Designing a minibinder for pancreas/duodenum homeobox protein 1

The target is pancreas/duodenum homeobox protein 1 from Thermodesulfobacteriota, or possibly one domain of it.

Target sequence: MDDQRRQLFSEALLQKLFPPERANQFFEALFGDPEEGAYDIFLVYRWFDEERGLIRLDFELRQRPGRCLACHLTYGLPEVFARHPVINVSGLVEKLNRQLDGLRITGWRLGPTEELGPATHAVPLWLEVTEV

Starting binder: NNRLSSAEAREAIRILKEIRREVRKELKEELELYVFLMDKHRKSKSKEEKEFLEEMMKEVEKEIQALMMMISKIFMAIERARRML

Here is the predicted structure of the unmutated complex.
């Protein structure tokens, strides 16, 4: 993929689409107090498979200092995130789709939680794309 | 949608907030139980005890997921009711 598409998946752009404050809003909804959350959530670009027309982003769950990521049971998050109005995956995808040039997002899904390490888990977000 | 009057919407929000409080309390209790079971599992030297704890942890995991989903549904119901005010 060319440099223009890499620009659209930059850390700065993805943080604009999914700002770090979203984790606090999610924990406010969940617990009534954002300080009770064990992790921050960052939207991260992983790769683009042009042959398959598939882009992988991750919701990267990063353990907060002094907290226990494993204690908050991240394995149930994909189904929760898919329907959660604060995470708002569909809204995020719509905004990203408007900024793509030469591509159109035709579908998305979340995958099972992956443990990248003891302090980092990921909920995959797969985007299906076609050329326009 | 005009299914609820403003008075009915305010009452629904009050009830939903009370239910949300109870579900949040249950969620925190289940998370604490999960942590307790993890610690017991880590310290256990019995294969049979570890297997039993793993089974219990799976049941607690299902309950935690259900409570998180319920809170999400309550959030959406409150937002819907607020739009009728």
């Amino acid at each position: 993929m060319d440099d223009q598409r890499r620009q659209l998946f930059s850390e700065a752009l993805l943080q604009k689409l999914f700002p770090p404050e979203r984790a606090n809003q999610f924990f406010e909804a969940l617990f009534g107090d954002p300080e009770e959350g064990a992790y921050d959530i960052f939207l991260v670009y992983r790769w683009f498979d042009e042959e398959r027309g598939l882009i992988r982003l991750d919701f990267e769950l990063r353990q907060r200092p002094g907290r226990c990521l494993a204690c908050h049971l991240t394995y149930g998050l994909p189904e929760v995130f898919a329907r959660h109005p604060v995470i708002n995956v569909s809204g995020l995808v719509e905004k990203l789709n408007r900024q793509l040039d030469g591509l159109r997002i035709t579908g998305w899904r979340l995958g099972p939680t992956e443990e990248l390490g003891p302090a980092t888990h990921a909920v995959p977000l797969w985007l299906e794309v076609t050329e326009v | 949608n005009n299914r609820l009057s403003s008075a009915e919407a305010r009452e629904a929000i009050r009830i939903l907030k009370e239910i949300r409080r109870e579900v949040r309390k249950e969620l925190k209790e289940e998370l604490e139980l999960y942590v307790f079971l993890m610690d017991k599992h880590r310290k256990s030297k019995s294969k049979e005890e570890k297997e039993f704890l793993e089974e219990m942890m799976k049941e607690v995991e299902k309950e935690i997921q259900a409570l998180m989903m319920m809170i999400s549904k309550i959030f959406m119901a409150i937002e819907r009711a607020r739009r009728m005010l």

Every structure and binding outcome here is a computational prediction, and none comes from an experiment.

Problem: The starting binder has no reliable placement on the target, so its contacts are unknown. What follows from mutating L to S at position 27, in its first helix, and F to L at position 75, in its second?

Solution: Predicted binding is reduced, and the start remains the incumbent, the best design so far. Placement is still uncertain, so contacts cannot explain why.

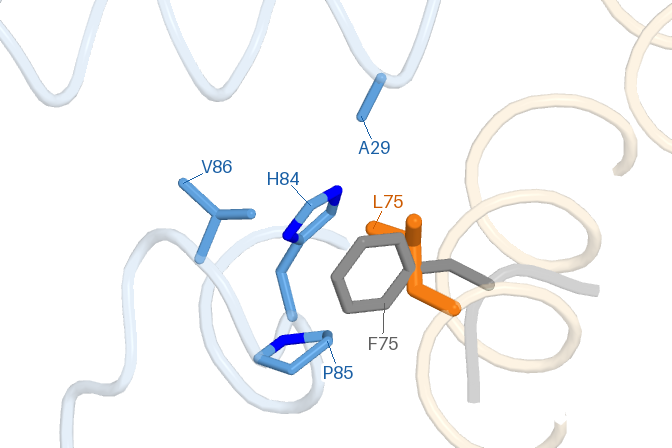
F to L at position 75, with the old side chain gray, the new one orange and target A29, H84, P85 and V86 blue. The close-ups each come from a single predicted structure, whose polar contacts are dashed; the description keeps to bonds found in a majority of the models.

Problem: What about S to R at position 72 and F to N at position 75, both in the second helix and without known partners?

Solution: This design scores below the incumbent, again with no dependable pose to interpret.

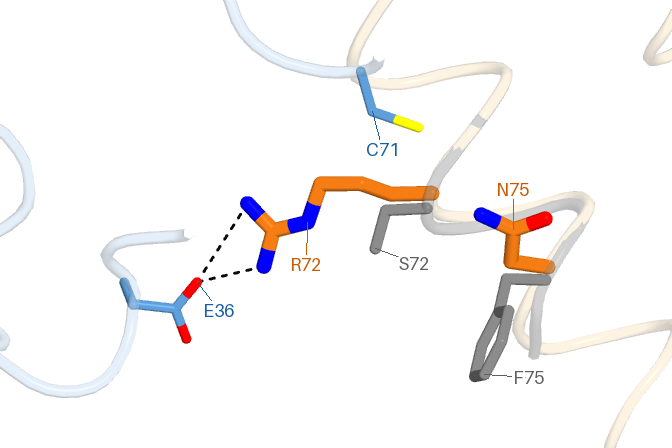
S to R at position 72 and F to N at position 75, with target E36 and C71 and the old binder overlaid on the new pose.

Problem: Still without contacts to go on, how does the second helix take I to A at position 64 and F to Y at position 75?

Solution: Predicted binding is improved, and both mutations carry forward. A pose emerges in which binder A64 grazes target L73 and binder Y75 rests against target A29, P85 and V86. Alanine may relieve crowding, or tyrosine may suit a partly exposed nonpolar patch, but their effects cannot be separated.

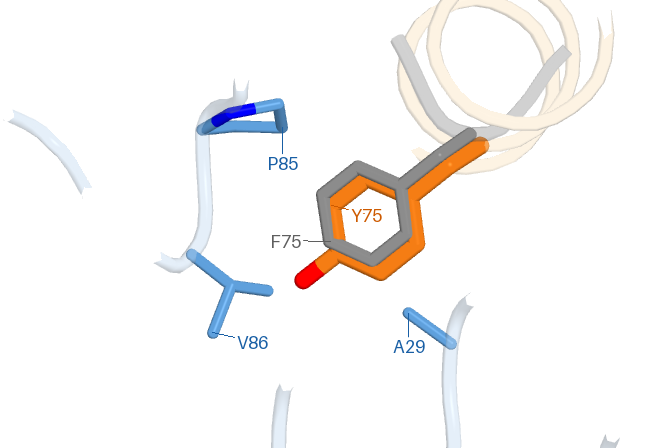
F to Y at position 75, with target A29, P85 and V86.

Problem: Binder R24 hydrogen-bonds to the backbone of target E28, A29 and L30 and touches F31. Binder M38 meets target A70 and C71, while binder S72 brushes target R83, H84 and P85. What comes of R to N at position 24, M to W at position 38 and S to A at position 72?

Solution: The design scores below the incumbent and has no clear pose. Asparagine may be too short to replace arginine's hydrogen bonds, or tryptophan too bulky.

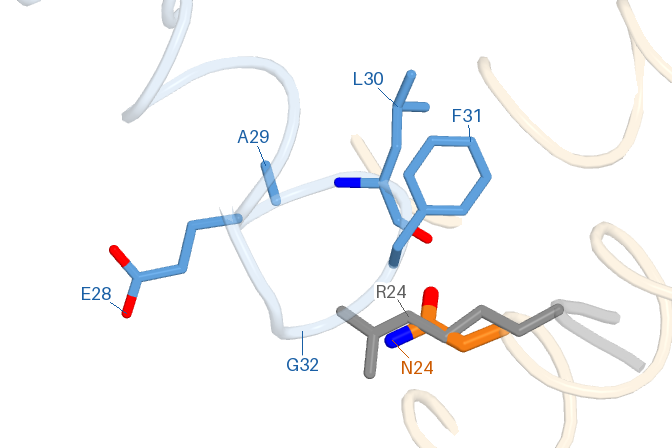
R to N at position 24, with target E28 through G32.

Problem: Binder Y34 lies against target L73, and binder M76 against target P85. How do Y to H at position 34 and M to E at position 76 fare?

Solution: Predicted binding is greatly reduced, and placement becomes uncertain. Both mutations put more polar groups beside nonpolar partners, a plausible cost.

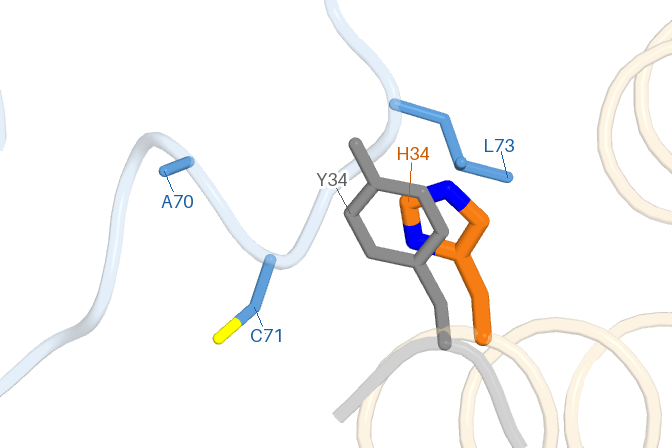
Y to H at position 34, with target A70, C71 and L73.

Problem: Binder R24 holds the target backbone at E28 through L30, while binder Y34 and M76 cover target L73 and P85. What about R to H at position 24, Y to M at position 34 and M to N at position 76?

Solution: This scores far below the incumbent, with no trustworthy pose. Lost hydrogen bonds and poorer packing could both contribute.

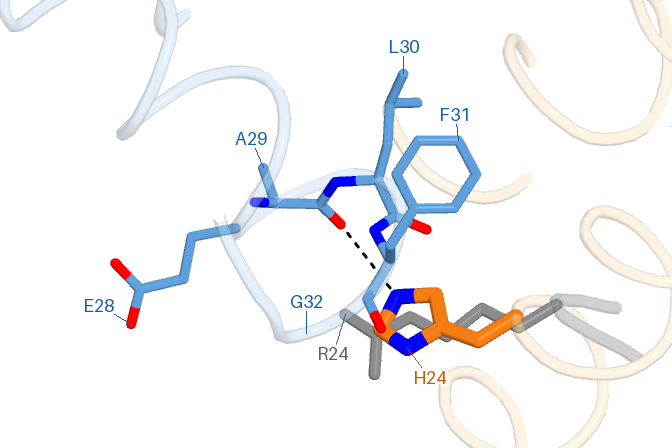
R to H at position 24, with target E28 through G32.

Problem: Binder L31, in the first helix, touches target F31 and L73, while S44, in the binder's loop, has no lasting partner. What happens with L to R at position 31 and S to T at position 44?

Solution: The modelled interface improves greatly, giving a new incumbent. Binder R31 forms a salt bridge with target E36 and leans on H72, while binder T44 remains unengaged. Position 31 is the likelier contributor, perhaps because a long polar side chain suits this spot, but neither mutation is tested alone.

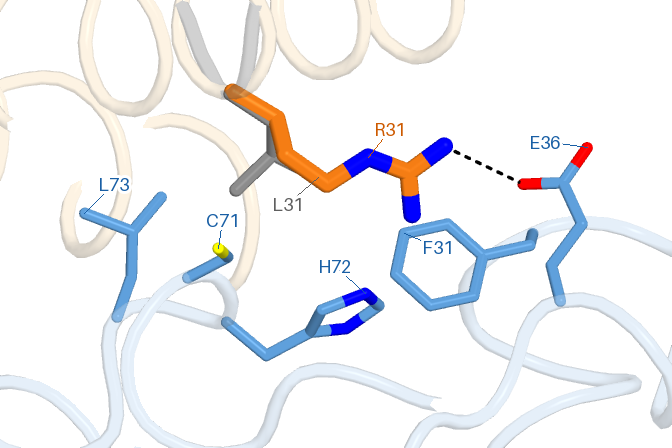
L to R at position 31, with target F31, E36, H72 and L73.

Problem: Binder M38 covers target A70 and C71, and binder S72 skims target R83 through P85. What do M to S at position 38 and S to R at position 72 do?

Solution: Predicted binding is sharply reduced, and the pose is unresolved. Serine probably gives up packing, while arginine may be crowded or repelled by target R83.

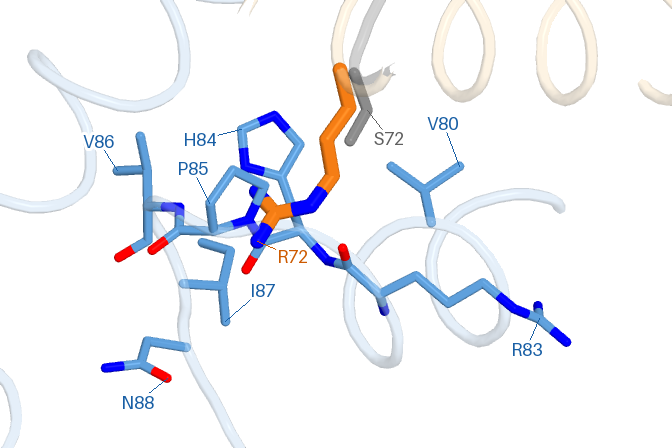
S to R at position 72, overlaid on the earlier pose, with target V80 and R83 through N88.

Problem: Binder L27 sits against target L30 and F31, and binder M38 against target A70 and C71. How about L to F at position 27 and M to I at position 38?

Solution: Predicted binding is essentially unchanged, so the incumbent stays. Binder F27 touches target F31 and L73, and binder I38 keeps only target A70. Both remain hydrophobic, which may explain the tolerance.

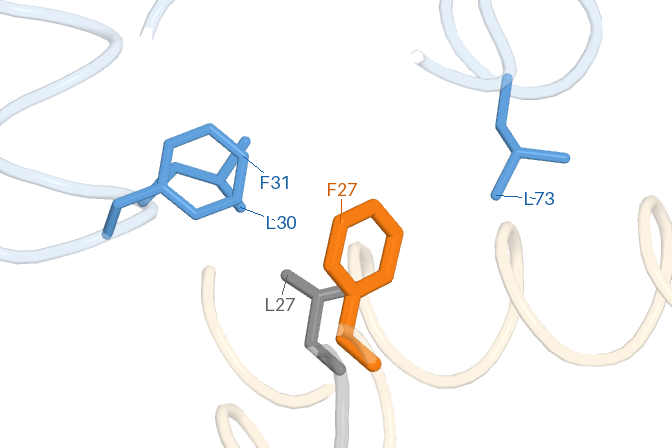
L to F at position 27, with target L30, F31 and L73.

Problem: Binder R24 bonds to the target backbone, binder E61 touches target L73 and Y75, and binder I71 meets target L30. What follows from R to N at position 24, E to A at position 61 and I to G at position 71?

Solution: The modelled interface deteriorates badly. Binder N24 bonds to target F31's backbone instead, A61 only grazes target L73, and G71 has no steady partner. Binder R31 gains a hydrogen bond to target H72, but other packing on target L30 and C71 is lost. Shorter side chains probably leave gaps, and glycine may weaken the helix.

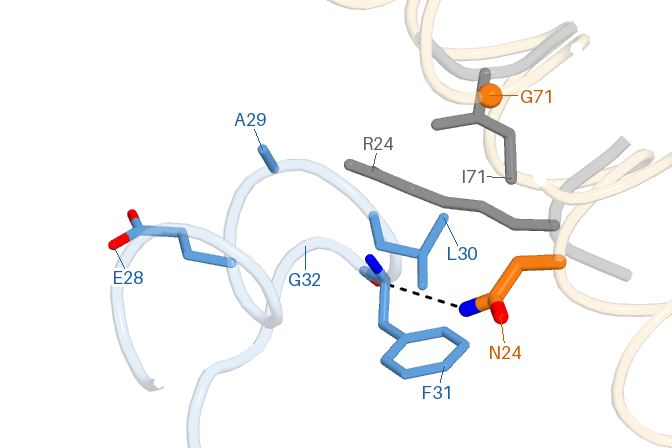
R to N at position 24 and I to G at position 71, with target E28 through G32.

Problem: Binder R31 pairs with target E36, binder Q65 bonds to target G76's backbone and touches E79, and binder M76 covers target P85. What about R to S at position 31, Q to H at position 65 and M to E at position 76?

Solution: The design scores far below the incumbent and cannot be placed reliably. Lost polar contacts or a charge beside proline could be responsible.

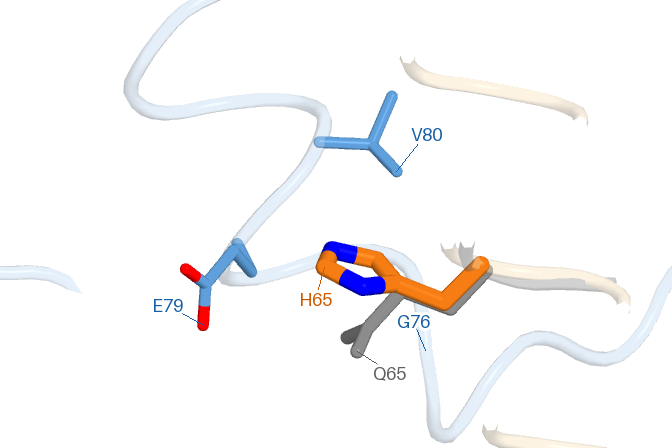
Q to H at position 65, with target G76, E79 and V80.

Problem: Binder R31 engages target E36 and H72, binder M38 meets target A70 and C71, and binder A64 touches target L73. How do R to Y at position 31, M to Y at position 38 and A to E at position 64 compare?

Solution: Predicted binding is much reduced. Binder Y31 hydrogen-bonds to target H72 without the salt bridge, while binder Y38 and E64 keep the old partners. Binder Q65 gains a hydrogen bond to target E79, and binder M68 loses target L77. Added bulk, or charge against leucine, may outweigh the new bonds.

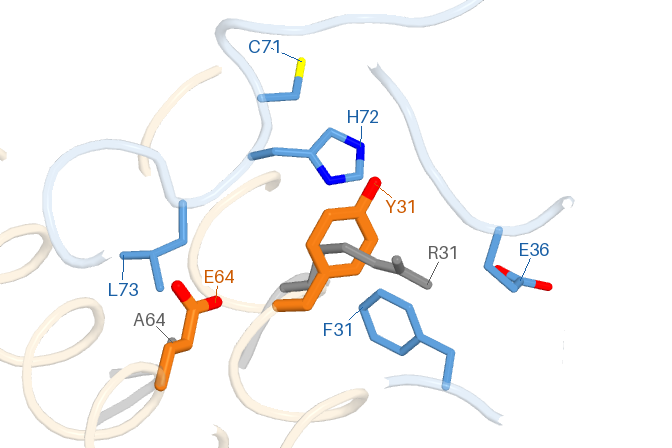
R to Y at position 31 and A to E at position 64, with target F31, E36, H72 and L73.

Problem: Binder Q65 contacts target G76 and E79, binder M69 lies on target V80 and R83, and binder S72 brushes target R83 through P85. What comes of Q to K at position 65, M to L at position 69 and S to A at position 72?

Solution: The modelled interface improves, and all three mutations carry forward. Binder K65 trades a backbone hydrogen bond for a salt bridge with target E79. Binder L69 adds contact with that glutamate, and binder A72 settles against target H84. Charge pairing and snugger packing may share the credit.

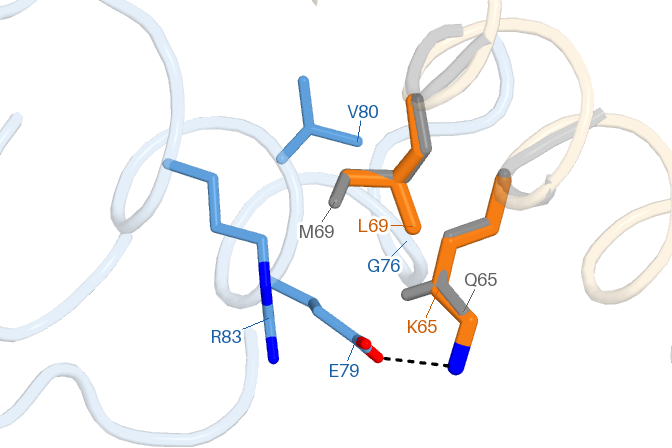
Q to K at position 65 and M to L at position 69, with target G76, E79, V80 and R83.

Problem: Binder R24 bonds to the backbone of target E28 through L30, and binder Y34 rests on target L73. What happens with R to N at position 24 and Y to H at position 34?

Solution: Predicted binding is strongly reduced. Binder N24 keeps the backbone bond only to target L30, and binder H34 still touches target L73. Binder L27 loses target L30 and F31, and binder R31 loses its salt bridge, suggesting that the first helix loosens its hold.

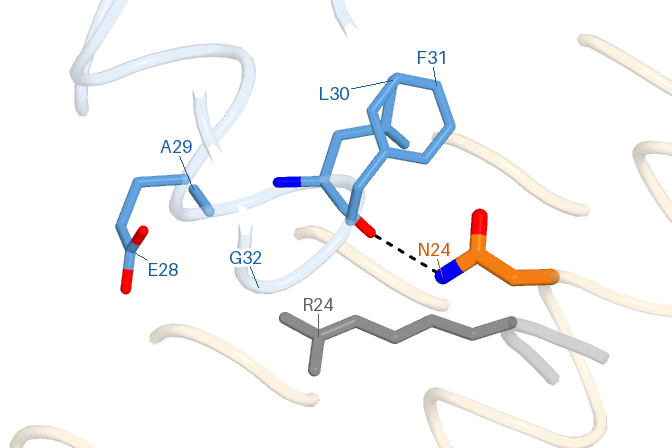
R to N at position 24, with target E28 through G32.

Problem: Binder M38 meets target A70 and C71, binder E61 meets target L73 and Y75, and binder L69 meets target E79, V80 and R83. What about M to G at position 38, E to R at position 61 and L to E at position 69?

Solution: This scores far below the incumbent, with no settled pose. Glycine removes a packing side chain and the new glutamate may repel target E79, though no single cause is isolated.

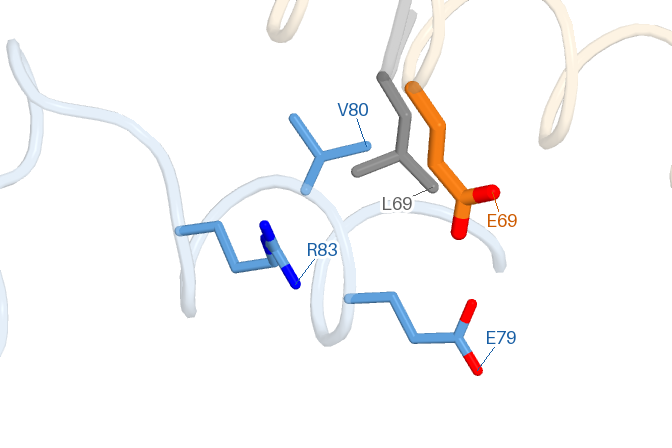
L to E at position 69, with target E79, V80 and R83.

Problem: Binder R31 pairs with target E36 and touches F31, H72 and L73, while binder Y75 covers target A29, P85 and V86. How do R to Q at position 31 and Y to H at position 75 fare?

Solution: Predicted binding is about unchanged, and the incumbent stays. Binder Q31 keeps only target F31, and binder H75 only target A29. The thinner contacts do not explain this result, which suggests the salt bridge is dispensable.

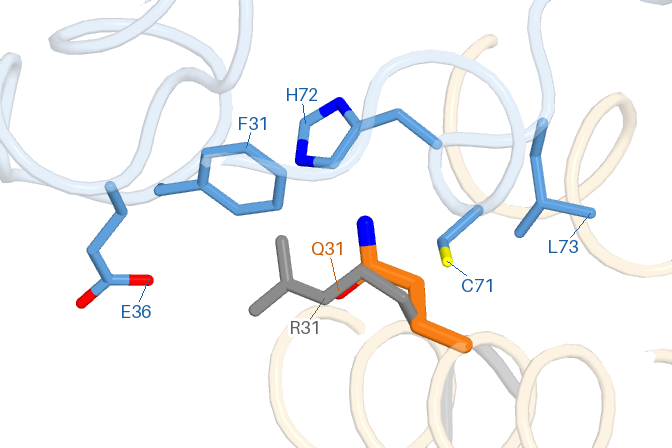
R to Q at position 31, with target F31, E36, H72 and L73.

Problem: Binder E61 touches target L73 and Y75. The binder's own Y75 covers target A29, P85 and V86, sharing the proline with binder M76. What follows from E to W at position 61, Y to F at position 75 and M to D at position 76?

Solution: The modelled interface deteriorates severely. All three positions keep their partners, binder W61 adds target G76, and binder R31 loses target L73. These contacts explain little, though burying aspartate against proline may be costly.

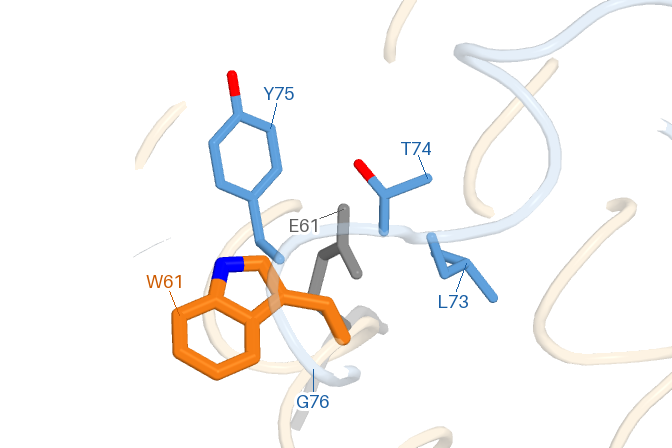
E to W at position 61, with target L73 through G76.

The best design overall carries R31, T44, A64, K65, L69, A72 and Y75. It scores far above the start and has a confidently predicted interface.

Final binder: NNRLSSAEAREAIRILKEIRREVRKELKEERELYVFLMDKHRKTKSKEEKEFLEEMMKEVEKEAKALMLMIAKIYMAIERARRML

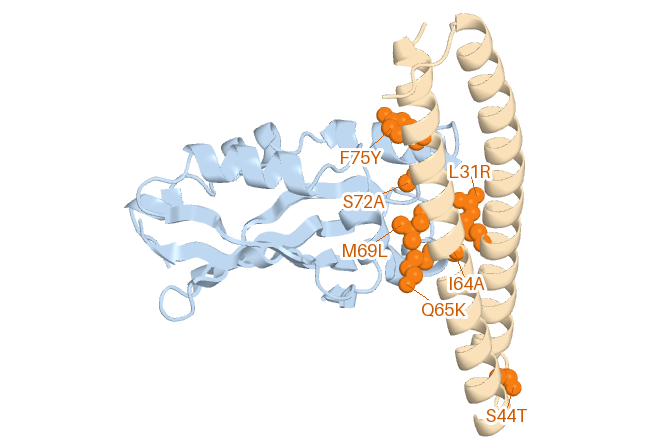
The final complex, with the target pale blue, the binder pale orange and side chains that differ from the start as orange spheres.

On the binder's first helix, the predictions favor arginine at position 24, reaching the backbone of target E28 through L30. They favor hydrophobic residues at 27, 35 and 38, with tyrosine at 34, to cover target L30, F31, A70, C71 and L73. Position 31 appears to suit a long polar side chain: arginine pairs with target E36, although a design with glutamine scores similarly.

On the second helix, they favor alanine at 64 and 72, lysine at 65 facing target E79, and the original glutamate at 61. Nonpolar residues at 68, 69, 71 and 76 cover target L30, L77, V80 and P85, and a ring such as tyrosine at 75 meets target A29.

The predictions disfavor designs that replace binder R24, Y34 or E61, make position 76 polar, put glutamate at 64 or 69, glycine at 71 or arginine at 72, or give position 38 a tiny or aromatic side chain. Because every mutation comes with others, these preferences are inferred from combinations.